Researcher: The surface this binder covers is a largely helical patch, where arginines surround exposed leucine and valine side chains. It belongs to a CATRA-associated small protein domain-containing protein from Streptomyces, and the sequence may be just one domain of it.

The target is: MSSLDSGKRVVRVLDRALTWEGTREDWKLVDDRLEQLSSAVSEGEPRSVLRAVVVLERALGQRAPVPITDGRPRPQGIPEPTRETVHRIWHLTGEPEPDTSAGASDGHQ

The starting design, an 83-residue minibinder, is: SERERELREKLRELEERYFKIVREIKRKAEEGASPEEYEELEDEAIDLLVEMVLVFMEMVKNGMITEEEQYDYRFFLYRILNQ

Folding the sequences together gives this model.
Amino acid sequence: MSSLDSGKRVVRVLDRALTWEGTREDWKLVDDRLEQLSSAVSEGEPRSVLRAVVVLERALGQRAPVPITDGRPRPQGIPEPTRETVHRIWHLTGEPEPDTSAGASDGHQ
Amino acid sequence: SERERELREKLRELEERYFKIVREIKRKAEEGASPEEYEELEDEAIDLLVEMVLVFMEMVKNGMITEEEQYDYRFFLYRILNQ
Repeated sequence: MSSLDSGKRVVRVLDRALTWEGTREDWKLVDDRLEQLSSAVSEGEPRSVLRAVVVLERALGQRAPVPITDGRPRPQGIPEPTRETVHRIWHLTGEPEPDTSAGASDGHQ
Repeated sequence: SERERELREKLRELEERYFKIVREIKRKAEEGASPEEYEELEDEAIDLLVEMVLVFMEMVKNGMITEEEQYDYRFFLYRILNQ
């Protein structure tokens, strides 16, 4: 992966995951893709990082090939363990996290 | 240039192969095929997406893609994900 965009592409897809909604099954897939991304970032191999990013982007944007019946499954926001994984990967990239204190403080009132 | 033409043709070929695989995956899913039957196809689709991004990045580095196209990274993914 090009050094110009590697960390920024990773954090962009992580930011999408933080605000994404999906079924429990969707989140299981996202968790698997996040583990692959974590491994790729830790190894620092650019192509592996790019592949893991693409795979995660697809999971977050994919139209489900298996229809979700309207009777039971409902989308939910990011589970707490998944959020912890996202922040861990974000930290590994060395990219700044979105400022939660400055912007969030004003937005919480 | 000849390199730009080659890269654009490669991108087109990758896109065509990707669409073929996605259609096959949809067909198998509609027929009730087990996930194992299209797992390999999904892996191939992922590899094609990776190759398309790599070609796109090379074209950006060589000034073959406008800043607008580069900034709209979603353009590339949007066309692929909305199949």

Modeller: All the structures and binding effects here come from computation, not from measurement. The binder's second helix makes most of the contacts, covering target L50, V54 and V55 and pairing acids with target R47 and R51. Each mutant is compared with the parent, meaning the best design so far.

Researcher: Binder Y18 grazes target R58, binder I46 rests against target R51, V55 and R58, and binder M57 lies against target R9. Suppose someone swaps in Y18->E, I46->Y and M57->Q. Is that an upgrade?

Modeller: No, a predicted downgrade. The mutant has no reliable placement on the target, so there are no new contacts to read. Tyrosine may be too bulky at 46, but any of the edits could be responsible.

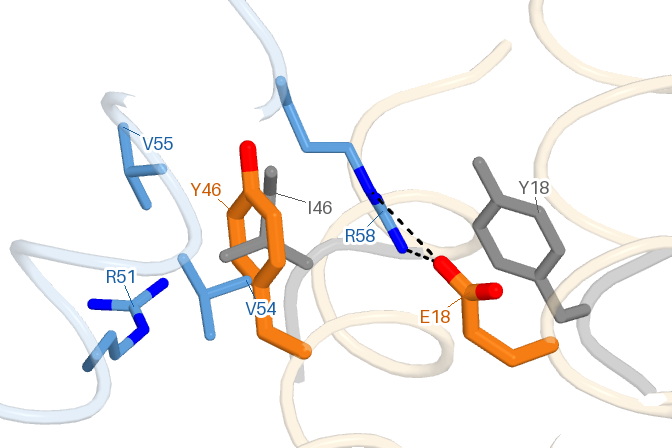
Binder edits I46->Y and Y18->E with target R51, V54, V55 and R58; in close-ups, old side chains are gray, new ones orange and target residues blue. Here and below, any dashes link polar atoms that lie close in one sampled model; the text goes by what most predictions agree on, which may be fewer bonds.

Researcher: Take I46->F alone, at that same spot against target R51, V55 and R58. Does it improve complementarity?

Modeller: No, predicted binding worsens, and again the binder finds no convincing position. This time one edit suffices. A rigid ring probably fits poorly where the branched isoleucine sits.

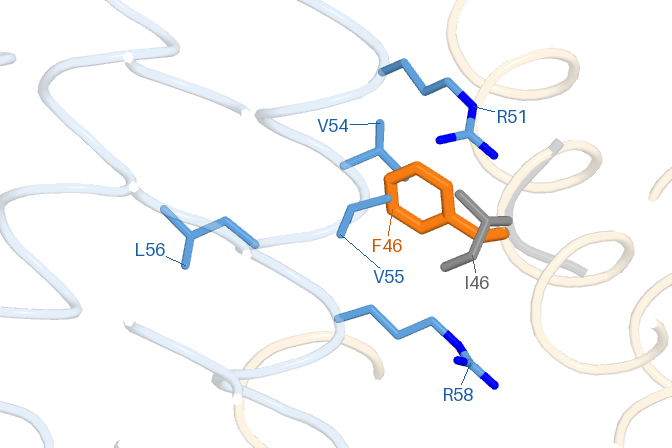
Binder edit I46->F, overlaid on the parent's pose, with target R51, V54, V55, L56 and R58.

Researcher: Now I46->F comes with Y38->F, D43->N and K61->H. Binder D43 brushes target R51, while binder Y38 and K61 have no lasting contact. Any binding penalty?

Modeller: Yes, a predicted penalty, with the placement still uncertain. I46->F does that by itself, so we learn only that the other edits fail to rescue it.

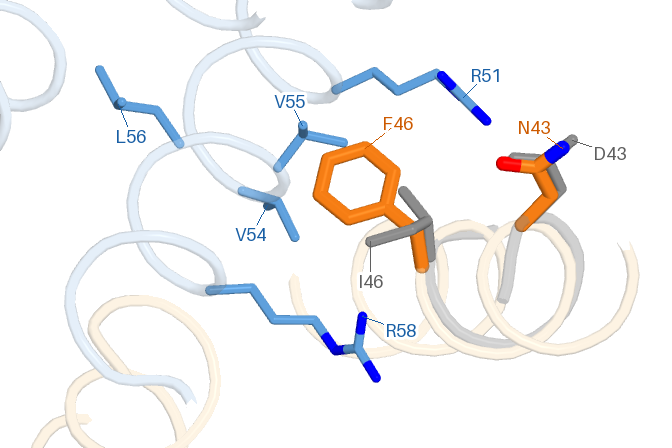
Binder edits I46->F and D43->N, overlaid on the parent's pose, with target R51, V54, V55, L56 and R58.

Researcher: Binder N82, in a loop at the end of the chain, has no regular partner. Does N82->K strengthen the hold on the target?

Modeller: No, predicted binding stays roughly where it is. The binder settles a little differently and the lysine skims target G61 and Q62, apparently too lightly to matter. The parent stays.

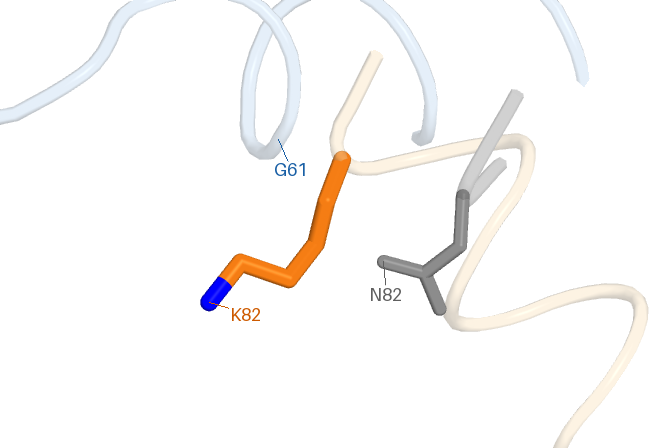
Binder edit N82->K near target G61, with the parent overlaid on the mutant's pose.

Researcher: Next are Y38->Q, M57->R, Y73->F and L81->V. Binder Y38 is free of the target, M57 meets target R9, Y73 grazes target R9 and E57, and L81 leans on target R58. Does this undermine what the parent does well?

Modeller: No, it keeps pace in the prediction, without displacing the parent. The binder repositions, its R57 hydrogen-bonds to target S6, and its V81 lies against target E57. Binder Q38 and F73 make no sustained contact. Gains and losses may cancel, or each edit may matter little.

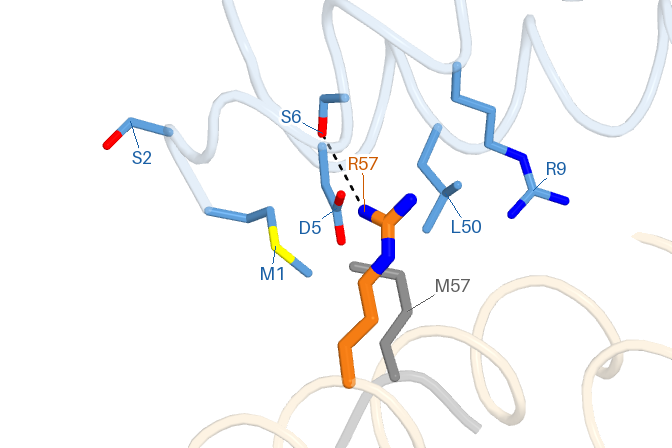
Binder edit M57->R with target M1, S2, D5, S6, R9 and L50.

Researcher: Binder I46 sits against target R51, V55 and R58, binder V53 against target L50, and binder M57 against target R9. Which direction does binding move with I46->V, V53->I and M57->S?

Modeller: Upward, as predicted, and this mutant becomes the parent. Binder V46 keeps target R51 and V55, I53 still covers target L50, and S57 lets go of the target. Trimming 46 while enlarging 53 may seat the helix better, though no edit is isolated. The methionine's contact with target R9 appears dispensable.

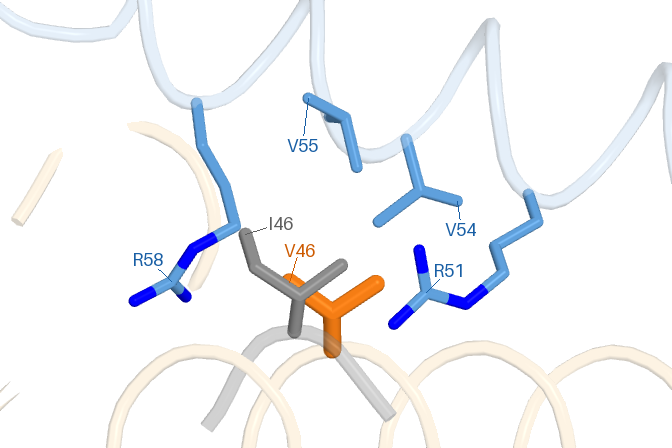
Binder edit I46->V with target R51, V54, V55 and R58.

Researcher: Binder E51 forms a salt bridge with target R47. Suppose someone swaps in E51->D. Is that an upgrade?

Modeller: Yes, a predicted upgrade, and it is carried forward. The aspartate bridges to the same arginine, so the contacts alone don't explain the gain. A shorter acid has less flexibility to lose on pairing, which may help.

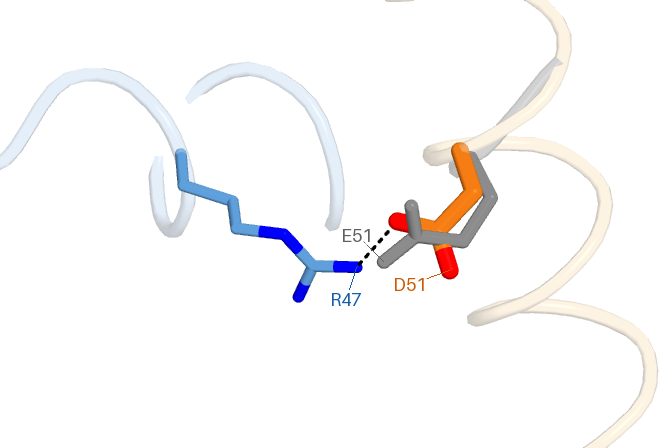
Binder edit E51->D with target R47.

Researcher: Binder L54 rests on target L50. Does L54->Q improve complementarity?

Modeller: No, predicted binding is essentially unchanged, so the leucine stays. Glutamine keeps the contact with target L50 and adds a hydrogen bond to target R47. That bond perhaps just repays the loss of a hydrophobic side chain.

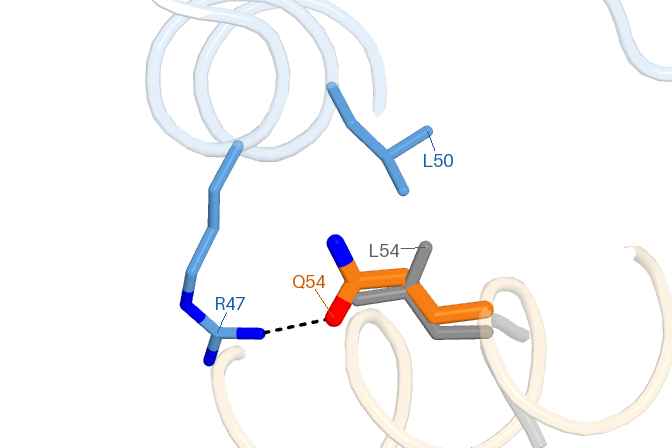
Binder edit L54->Q with target R47 and L50.

Researcher: Any binding penalty from L54->K, replacing that same leucine over target L50?

Modeller: Yes, a large predicted penalty. The lysine makes no stable contact and the binder moves. Binder V46 loses target V55, and binder V50 loses target L50 and R51, while binder Y78 picks up target R12. Since neutral glutamine is tolerated, the likely trouble is a positive charge beside target R47.

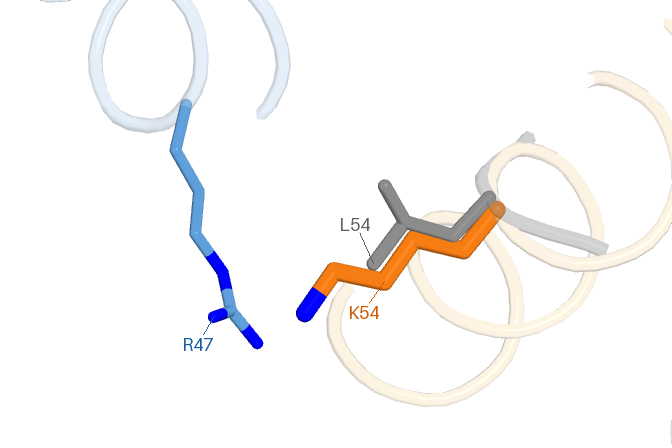
Binder edit L54->K near target R47, with the parent overlaid on the mutant's pose.

Researcher: In the present parent, binder Y73 on the third helix has no consistent target contact. Does Y73->F strengthen the hold?

Modeller: Yes, it strengthens predicted binding, giving a new parent. The phenylalanine doesn't engage the target either. Elsewhere, binder D47 gains a hydrogen bond involving backbone with target R47, and binder L49 loosens from target V54. Removing the hydroxyl may subtly alter how the helices sit, but no direct contact accounts for the result.

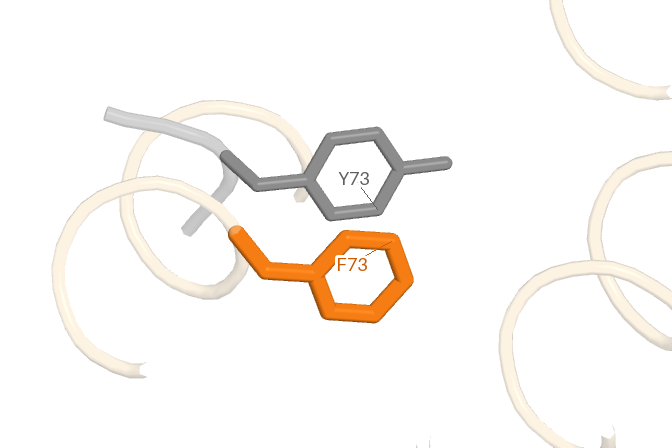
Binder edit Y73->F, with no target residue near enough to draw.

Researcher: Binder E42 now has a salt bridge to target R58, and binder L54 lies against target R47 and L50. Binder S57 and K61 lightly touch target D5 and S2, respectively. Do E42->R, L54->W, S57->T and K61->R undermine the parent?

Modeller: Yes, they are predicted to undermine it. Binder W54 spreads over target P46, R47 and L50, and T57 skims target S2, but neither new arginine finds a partner. The bridge to target R58 is gone, as is the one from binder D47 to target R47. Reversing the charge at 42 is a plausible cause, although the tryptophan's bulk could contribute.

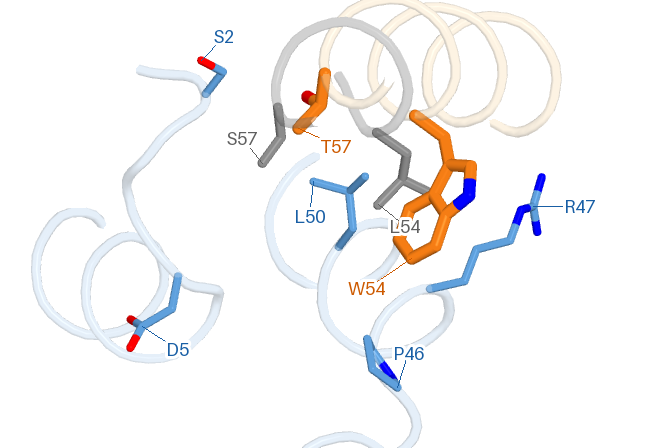
Binder edits L54->W and S57->T with target S2, D5, P46, R47 and L50.

Researcher: Binder D43 pairs with target R51, binder D51 with target R47, and binder D47 with both, while binder K61 grazes target S2. Which direction does binding move with D43->L, D47->N, D51->K and K61->F?

Modeller: Steeply downward in the prediction, with no dependable bound arrangement. The edits strip away the acids facing those arginines and put a positive charge in place of one. Lost charge complementarity is the likely explanation, though the blame can't be divided among positions.

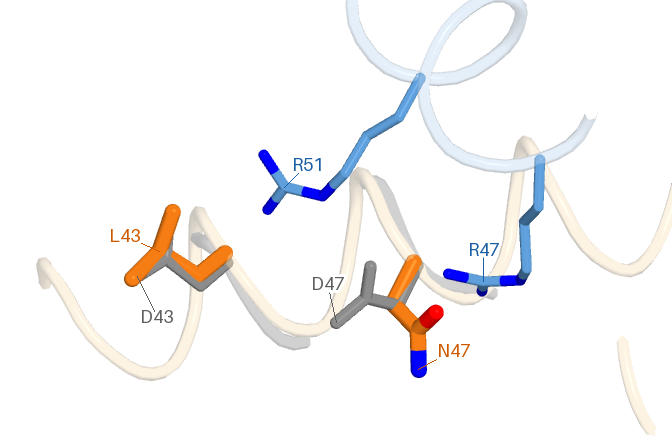
Binder edits D47->N and D43->L, overlaid on the parent's pose, with target R47 and R51.

Researcher: Binder V46 currently nestles against target R51, V55 and R58. Suppose someone swaps in V46->W. Is that an upgrade?

Modeller: No, a predicted downgrade. Tryptophan reaches target V54, V55 and R58 but gives up R51. Binder I80 and Q83 gain contacts with target R58, and Q83 makes a backbone hydrogen bond with target G61, yet binder E42 loses its bridge to R58. Together with the phenylalanine result, this suggests that 46 suits a compact side chain, even when a ring brings new contacts.

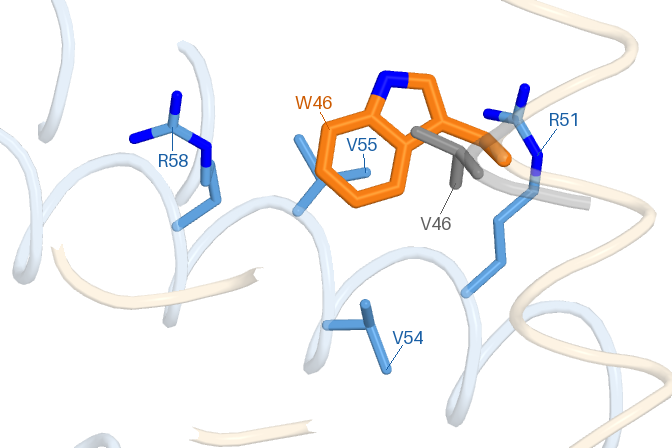
Binder edit V46->W with target R51, V54, V55 and R58.

Researcher: Binder E40, in the second helix, has no persistent contact with the target. Does E40->P improve complementarity?

Modeller: No, predicted binding is about level, and the parent stays. Proline makes no contact either. It often disrupts helices, but this position is near the start of one, where it tends to be easier to accommodate.

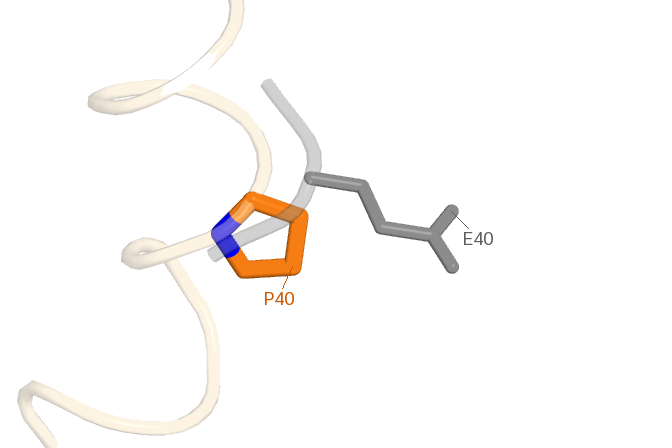
Binder edit E40->P, with no target residue near enough to draw.

Researcher: Binder L81 lies against target E57 and R58. Any binding penalty from L81->K?

Modeller: Yes, a predicted penalty. The lysine still touches target E57, but loses R58 and brings its charge close to target R16. Repulsion and poorer packing probably both count. The earlier mutant containing valine here holds level, which is consistent with a preference for an uncharged side chain.

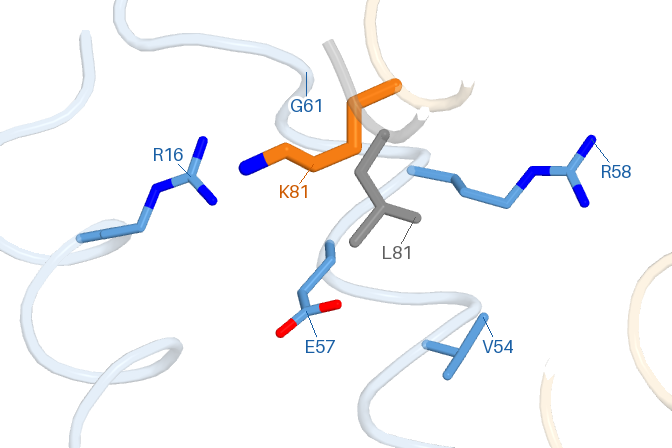
Binder edit L81->K with target R16, V54, E57, R58 and G61.

Researcher: Binder E39 has no stable contact, E42 bridges to target R58, L49 only brushes target V54, and L54 rests against target R47 and L50. Do E39->I, E42->D, L49->I and L54->E strengthen the hold?

Modeller: Yes, they strengthen predicted binding, and all are kept. Binder D42 preserves the bridge to target R58, I49 sits firmly against target V54, and I39 stays out of contact. Binder E54 lies along target R47 and forms a salt bridge with it, while binder D47 gives up its bonds to that arginine. An acid at 54 fits the pattern of tolerated glutamine and harmful lysine, but the gain belongs to the group.

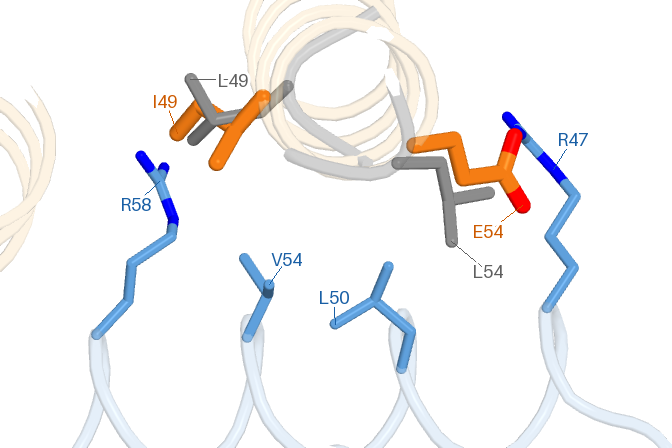
Binder edits L54->E and L49->I with target R47, L50, V54 and R58.

Researcher: Which design comes out best overall?

Modeller: That last mutant, which has a confidently modelled interface and is predicted to bind far better than the start. It carries E39->I, E42->D, I46->V, L49->I, E51->D, V53->I, L54->E, M57->S and Y73->F.

Its sequence is: SERERELREKLRELEERYFKIVREIKRKAEEGASPEEYIELDDEAVDLIVDMIEVFSEMVKNGMITEEEQYDFRFFLYRILNQ

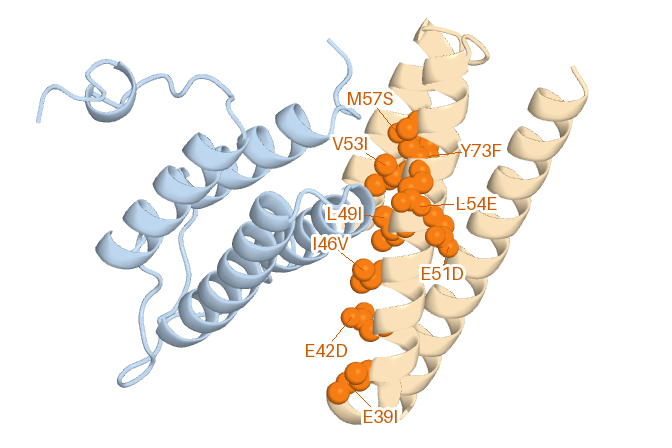
The whole final complex, with the target pale blue, the binder pale orange and side chains that differ from the start as orange spheres.

Researcher: So what does this target want from a binder?

Modeller: The predictions favor a helix with compact hydrophobic side chains flanked by acids. Binder V46, I49, V50 and I53 together cover target L50, V54 and V55 and nestle against the neighboring arginines. Among the acids, binder D42 pairs with target R58, binder D47 with target R51, and binder D51 and E54 with target R47.

Beyond that helix, binder L81 supplies nonpolar contact with target E57 and R58, and binder N82 hydrogen-bonds to target R16. Phenylalanine is favored over tyrosine at binder 73, apparently indirectly. The predictions argue against aromatic rings at binder 46, lysine at binder 54 or 81, and sets of edits that neutralize or reverse the acids facing the target's arginines.